# Nanobody changes at a helical site on a YbaB/EbfC family protein

This site asks one binder to satisfy two kinds of chemistry. Its helices present nonpolar side chains, which give up water readily, beside polar and charged groups, which need hydrogen-bond partners when covered. The target is a YbaB/EbfC DNA-binding family protein from Sanguibacter, possibly a single domain of it.

Target sequence: MTTGSEAYLAAQQQIASWVEQAQRQEAAAYAVQSRIEALTVDRWSPHRELRVVVDHAGMLADVEITERALGLGPHALSRVLMDTLRGARATLREAAIAAAVEVEGRDSPLARSLSQEYRTTLGADGPAPDAPEDHPTL

Starting nanobody: EVQLVESGGGLVQAGESLRLSCAASGSTISTALLGWYRQPPGKQREGVAAIMFIGITMYAESVKGRFAISKANAKNTVYLQMNSLRPEDTAVYYCKVYQGGVDYWGQGTQVTVSS

Predicted structure:
Amino acid sequence: MTTGSEAYLAAQQQIASWVEQAQRQEAAAYAVQSRIEALTVDRWSPHRELRVVVDHAGMLADVEITERALGLGPHALSRVLMDTLRGARATLREAAIAAAVEVEGRDSPLARSLSQEYRTTLGADGPAPDAPEDHPTL
Amino acid sequence: EVQLVESGGGLVQAGESLRLSCAASGSTISTALLGWYRQPPGKQREGVAAIMFIGITMYAESVKGRFAISKANAKNTVYLQMNSLRPEDTAVYYCKVYQGGVDYWGQGTQVTVSS
Repeated sequence: MTTGSEAYLAAQQQIASWVEQAQRQEAAAYAVQSRIEALTVDRWSPHRELRVVVDHAGMLADVEITERALGLGPHALSRVLMDTLRGARATLREAAIAAAVEVEGRDSPLARSLSQEYRTTLGADGPAPDAPEDHPTL
Repeated sequence: EVQLVESGGGLVQAGESLRLSCAASGSTISTALLGWYRQPPGKQREGVAAIMFIGITMYAESVKGRFAISKANAKNTVYLQMNSLRPEDTAVYYCKVYQGGVDYWGQGTQVTVSS
């Protein structure tokens, strides 16, 4: 049964290939998670009134307010802070997508899912559906 | 330092459903990689489902379409909904949290599916 033995061996090699695929997907998730956990974003407002630092979760980790910011009224200061924070979070999401591409390449299922989610949530022309929460990130 | 407590296991008949819960304490898991693993009798532990912090889910082929992983960040909890259970799904189920470069494991909950 030489033909039967060759068919059996081919099936076993295909099964081994599917197992290797699953192992690569798990390893990719770990690698992407580790790279994302290392991310921080440091961003100045456009006129350098203030600087924000966000951690990998999108949480505000630091704020530096300059004398120029103190010259703004409270409403303007609040607006500049929130705009700068939104920009920092957008940069963080782009870095997360880039991390998935670095790990899996441009055809990465993870990178495509990240890109689609960001387009539908924050990349769309309009306000985020669940404002003040950072979506699809934290 | 994350501590994990699984619940929801038990004995069920084939075709029935179970929902597993894994409550975490000691750290917020909202940005962690969360997963469920299982160890069938006499076999090696295998991955079942995972959810990345941004909501992307991954499944083993043997459970796709039957199992669903989800999380509730406000409750610091990850879930596994198991539908259309088969005797082959009999195993100890473990939740796992990967965060800060470290794997944290629960103690496991037994799921037994009789024919």

All structures and shifts in binding here are computed, and none is measured. Numbering is sequential along each chain, with no antibody scheme. Each step changes binder residues in the running best, initially the starting nanobody, and is compared with it.

## CDR3 and the polar patch

Step 1 makes Gly100His and Asp103Trp. The Gly100 backbone hydrogen-bonds to target Glu37, while Asp103 touches and hydrogen-bonds to target Tyr30. As for this pair, the binder ends up with worse predicted binding. Its placement is uncertain, though two added rings may crowd the loop.

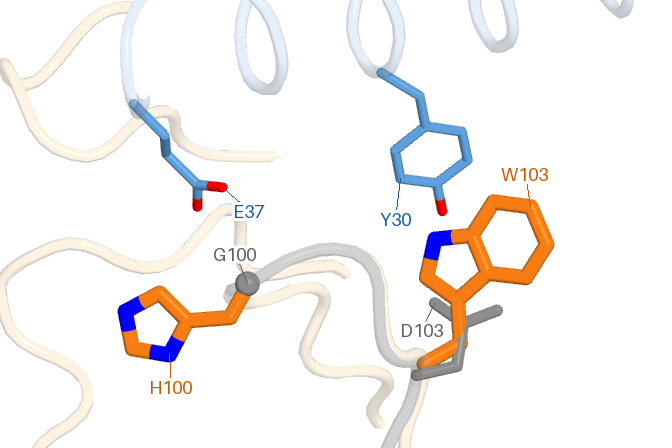
Asp103Trp and Gly100His near target Tyr30 and Glu37, with old side chains gray, new ones orange and target residues blue. These views use one predicted model apiece and draw its polar contacts as dashes; some don't hold up in repeat predictions, and the text doesn't count them.

Step 2 tries Gly100Leu and Asp103Ser at the same contacts. Predicted affinity is about level with the running best, which stays in place. Leu100 keeps the backbone bond, which needs no particular side chain, but Ser103 has no lasting contact. The binder shifts, losing contacts with target Ala57 and Leu110, while its framework Tyr37 gains a possibly compensating hydrogen bond to target Tyr30.

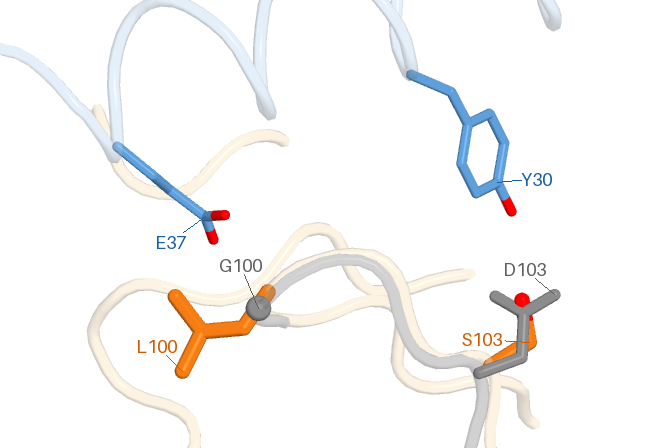
Gly100Leu and Asp103Ser near target Tyr30 and Glu37.

Step 3 combines Lys96Phe and Tyr98Leu. Lys96 hydrogen-bonds to target Tyr30, and Tyr98 lies against target Tyr30 and Gln33 while hydrogen-bonding to Ser34. The pair is predicted to hurt binding. No reliable pose emerges, but neither new side chain can hydrogen-bond, which may leave this polar patch short of partners.

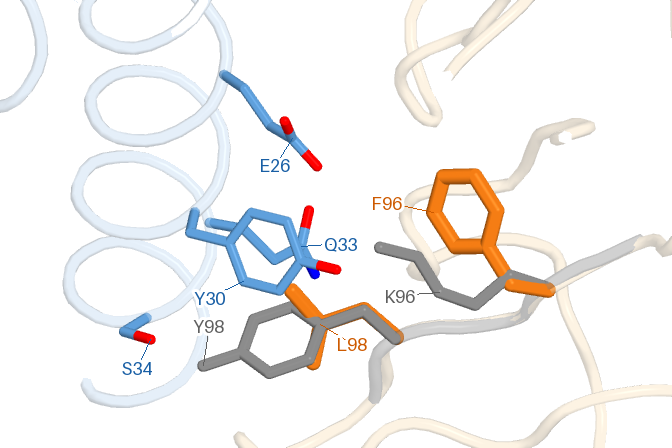
Tyr98Leu and Lys96Phe laid onto the earlier pose, near target Tyr30, Gln33 and Ser34.

## CDR1 and its neighboring loops

Step 4 makes Ala32Glu and Gly101Ser, whose original residues only graze target Gln33 and Glu37, respectively. The variant shows a computed loss in affinity. Its contacts are unresolved, although the added carboxylate could be repelled by target Glu37.

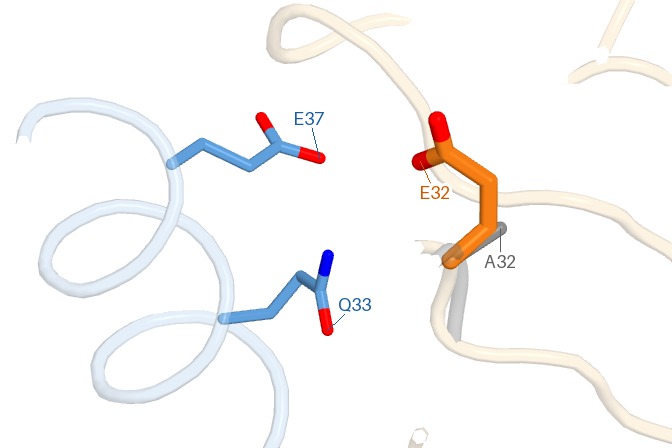
Ala32Glu laid onto the earlier pose, near target Gln33 and Glu37.

Step 5 pairs Thr31Asn with Gly100Pro. Thr31 rests on target Ala57 and makes a backbone hydrogen bond to Gln33, and Gly100 makes one to target Glu37. The binder ends up binding worse in the model, with no dependable pose. Proline lacks an amide hydrogen and restricts the backbone, so it may disturb the Glu37 bond.

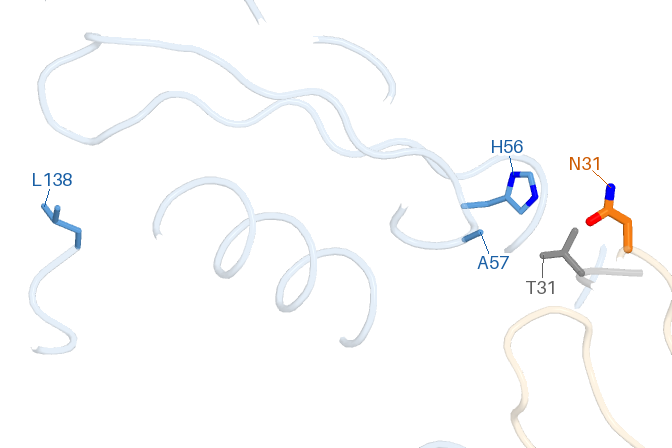
Thr31Asn near target His56 and Ala57.

Step 6 makes Thr31Met and Leu33Ile. Thr31 meets target Gln33 and Ala57, and Leu33 sits against target Ala29, Tyr30 and Gln33. Expected affinity diminishes, and the binder's position is unclear. Methionine's length or isoleucine's branching near the backbone could spoil a close fit.

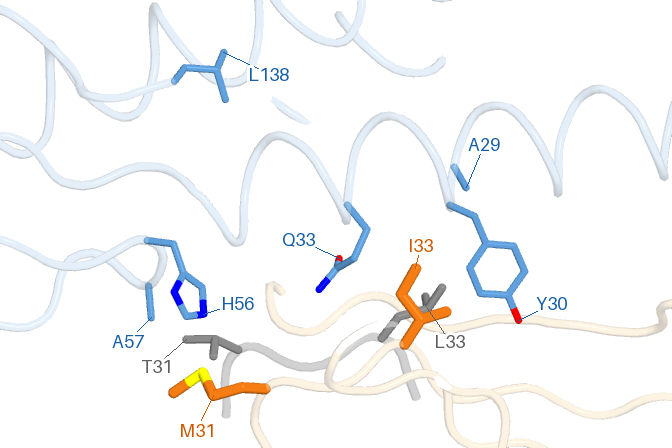
Leu33Ile and Thr31Met near target Ala29, Tyr30, Gln33 and Ala57.

Step 7 combines Ala32Gly with Phe53Met in CDR2. Ala32 brushes target Gln33, and Phe53 lies on target Ile36. The pair is predicted to help binding, and both changes enter the running best. Each new residue keeps its predecessor's contact, while the pose shifts and binder Met52 leaves target Leu110. These contacts do not explain the gain, though smaller, more flexible residues may let the loops settle.

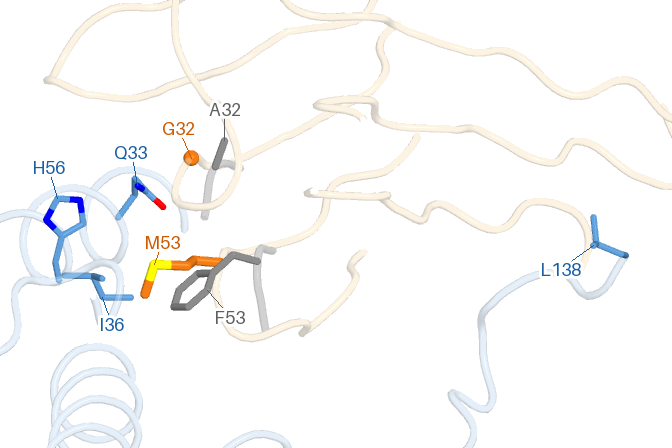
Phe53Met and Ala32Gly near target Gln33 and Ile36.

Step 8 makes Thr31Arg and Asp103Phe. Thr31 now touches target His56 as well as Ala57 and Gln33, and Asp103 still bonds to target Tyr30. The variant shows a large loss in predicted affinity and cannot be placed reliably. Arginine may be too long for its site, and phenylalanine cannot replace the hydrogen bond.

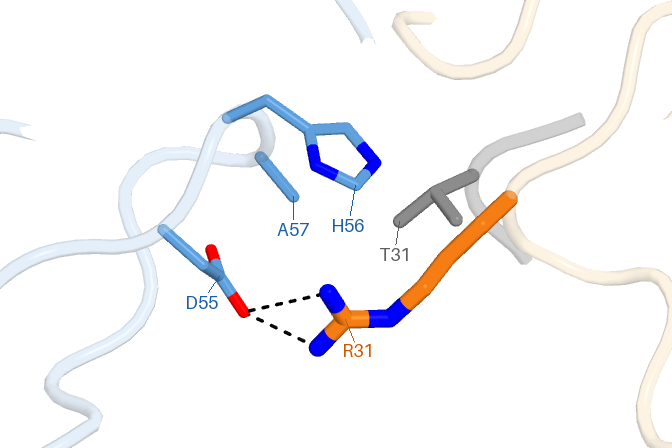
Thr31Arg near target Asp55, His56 and Ala57.

Step 9 pairs Gly32Asn with Tyr59His in CDR2. Gly32 skims target Gln33, and Tyr59 has no persistent target contact. The binder ends up with much worse modelled binding and no settled pose. Since both variants with a larger residue at position 32 fare poorly, space there may be limited, although neither isolates that change.

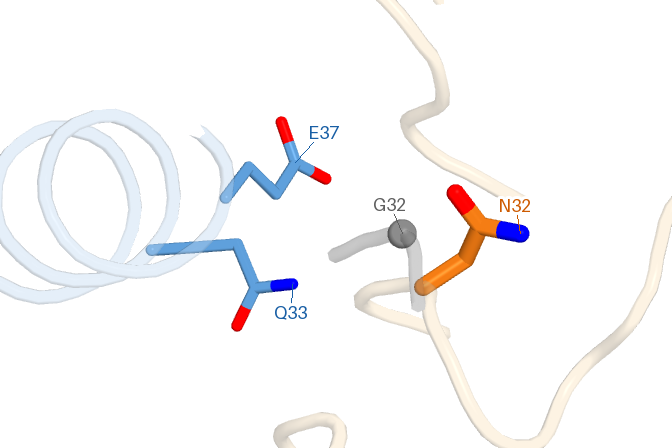
Gly32Asn near target Gln33 and Glu37.

## CDR2, position 98 and surrounding contacts

Step 10 makes Met58Phe and Tyr98Phe. Met58 touches target Ala29, and Tyr98 contacts target Tyr30, Gln33 and Ser34. Computed affinity falls below the running best. Without a trustworthy pose the cause is open, but a rigid ring may fit poorly at position 58, and Phe98 lacks the hydroxyl for bonding to Ser34.

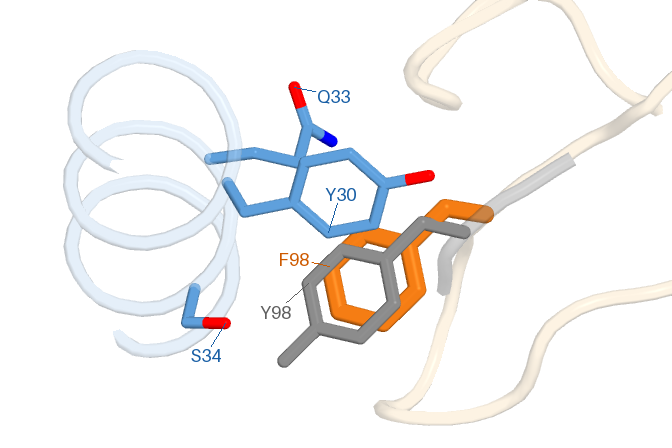
Tyr98Phe near target Tyr30, Gln33 and Ser34.

Step 11 combines Ile54Val and Tyr98Met. Ile54 now rests on target Ala96 and Ile97, and Tyr98 keeps its three partners. The pair is predicted to hurt binding badly. The geometry is uncertain, but the shorter valine may cover less of the nonpolar helix surface.

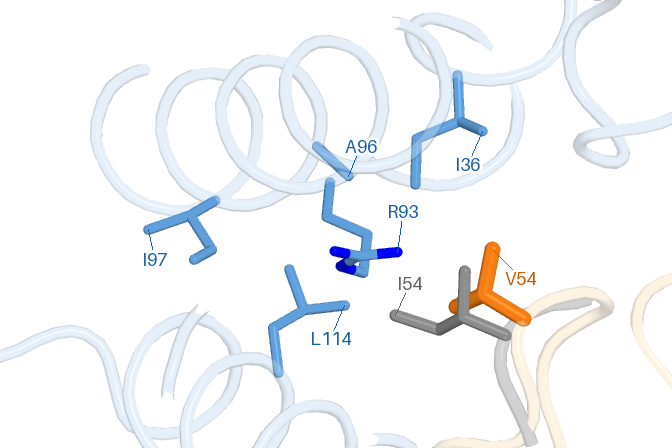
Ile54Val near target Ala96, Ile97 and Leu114.

Step 12 makes Ile56Pro and Tyr98Asp, replacing residues that lie on target Leu114 and on target Tyr30 and Gln33, respectively. The variant shows a steep loss in expected affinity and no clear pose. Proline may distort CDR2, and aspartate puts a charge where a ring supplied packing.

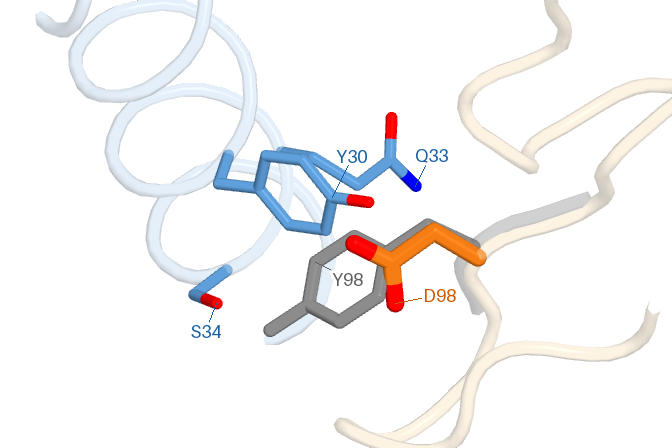
Tyr98Asp laid onto the earlier pose, near target Tyr30, Gln33 and Ser34.

Step 13 pairs Ile56Leu with Asp103Gly. Ile56 touches target Leu114, and Asp103 bonds to target Tyr30. The binder ends up with far worse predicted binding and an undetermined position. Because the Ser103 variant held level, losing the aspartate may not be the whole cause, and leucine's shape or glycine's flexibility could contribute.

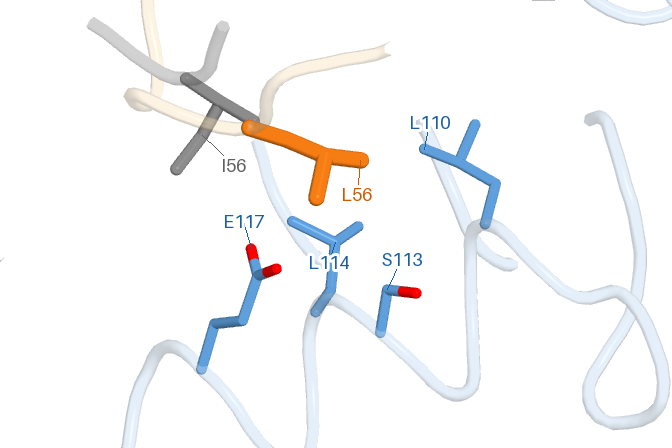
Ile56Leu near target Leu110, Ser113 and Leu114.

Step 14 makes Thr31Tyr and Ile56Glu. Thr31 contacts target Gln33, His56 and Ala57, and Ile56 covers target Leu114. Modelled affinity drops sharply, with no credible pose. A charge probably suits the leucine surface poorly, and tyrosine may crowd the target's loop.

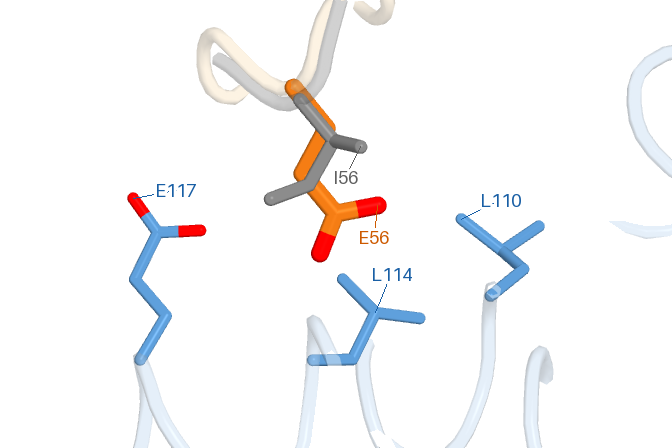
Ile56Glu laid onto the earlier pose, near target Leu110, Leu114 and Glu117.

Step 15 combines Leu33Gly and Tyr98Trp. Both original residues press against target Tyr30 and Gln33, and Leu33 also touches Ala29 and bonds to Gln33 through its backbone. The pair is predicted to weaken binding greatly. The contacts cannot be assigned, but glycine probably leaves a gap that the bulkier tryptophan does not fill.

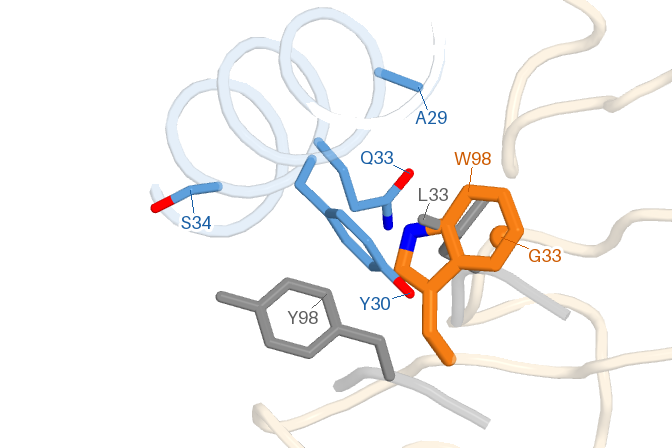
Tyr98Trp and Leu33Gly near target Ala29, Tyr30, Gln33 and Ser34.

Step 16 makes Ile54Tyr and Met58Leu. Ile54 lies on target Ala96 and Ile97, and Met58 on target Ala29. The variant shows a gain in computed affinity and becomes the running best. In a shifted pose, Tyr54 reaches target Arg93, Ala96 and Leu114, and Leu58 meets target Leu110. Binder Thr31 gains a hydrogen bond to target His56, Met52 adds target Gln33, and Met53 leaves target Ile36. The ring's wider coverage and the leucine pairing may both contribute.

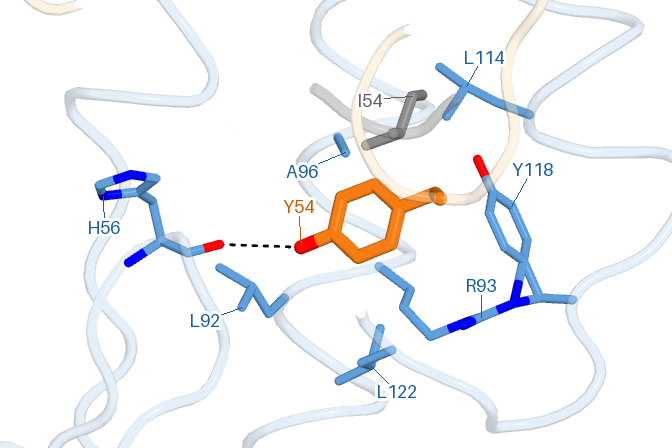
Ile54Tyr near target Arg93, Ala96 and Leu114.

Step 17 pairs Met52Phe with Tyr98Leu. Met52 touches target Val32 and Gln33, while Tyr98 contacts target Tyr30, Gln33 and Ser34. The binder ends up with better predicted binding, and both changes are kept. Phe52 spans target Ala29, Val32, Gln33, Ile36 and Ala100, and Leu98 retains the packing without the Ser34 bond. The pose shifts again: binder Ile56 gains target Ile97, Thr31 loses its His56 hydrogen bond, and Leu33 leaves Tyr30. The ring plausibly fills a nonpolar space between helices. Tyr98Leu also appears in the poorer step 3 variant, so its effect may depend on the surrounding changes.

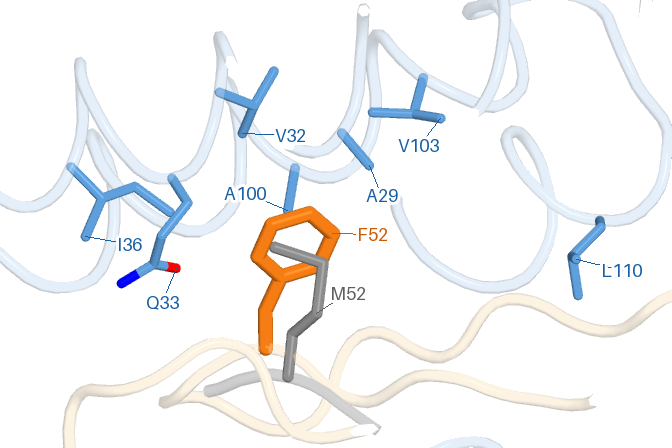
Met52Phe near target Ala29, Val32, Gln33, Ile36 and Ala100.

## The complete interface

The best design overall carries Ala32Gly, Met52Phe, Phe53Met, Ile54Tyr, Met58Leu and Tyr98Leu. Its predicted binding is far better than that of the starting nanobody, and its modelled interface has moderate confidence.

Final nanobody: EVQLVESGGGLVQAGESLRLSCAASGSTISTGLLGWYRQPPGKQREGVAAIFMYGITLYAESVKGRFAISKANAKNTVYLQMNSLRPEDTAVYYCKVLQGGVDYWGQGTQVTVSS

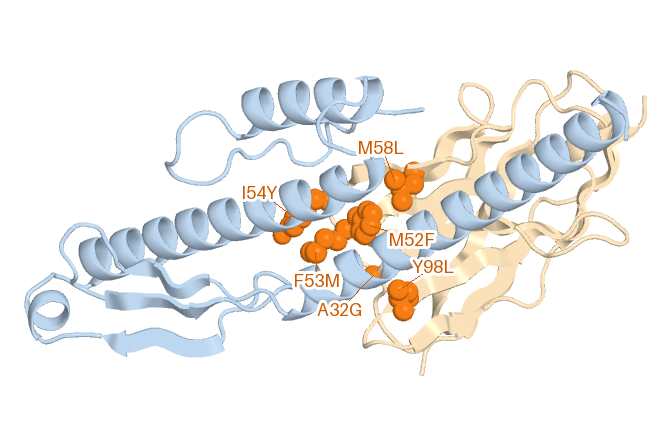
The final complex, with the target pale blue, the binder pale orange and side chains that differ from the start as orange spheres.

## What the target asks of a binder

The predictions favor broad, largely nonpolar coverage by CDR2, although paired changes leave every individual preference tentative. Aromatic rings suit position 52, against target Val32, Ile36 and Ala100, and position 54, against target Arg93, Ala96 and Ile97. Aliphatic side chains complete this face, with binder Ile56 on target Ile97, Ala100, Val101 and Leu114, and binder Leu58 finally on target Val103 and Glu104.

Around target Gln33, they favor a compact Thr31, a minimal residue at position 32, and leucines at 33 and 98, the last alongside Phe52. The final binder keeps hydrogen bonds from Tyr37 to target Glu26, from Lys96 and Asp103 to target Tyr30, and from the backbones of Thr31 and Gly100 to target Gln33 and Glu37, respectively.

The predictions argue against larger residues at binder positions 31 and 32, removing the side chain at 33, charge or proline at 56, proline at 100, and aromatic rings at 96 or 103.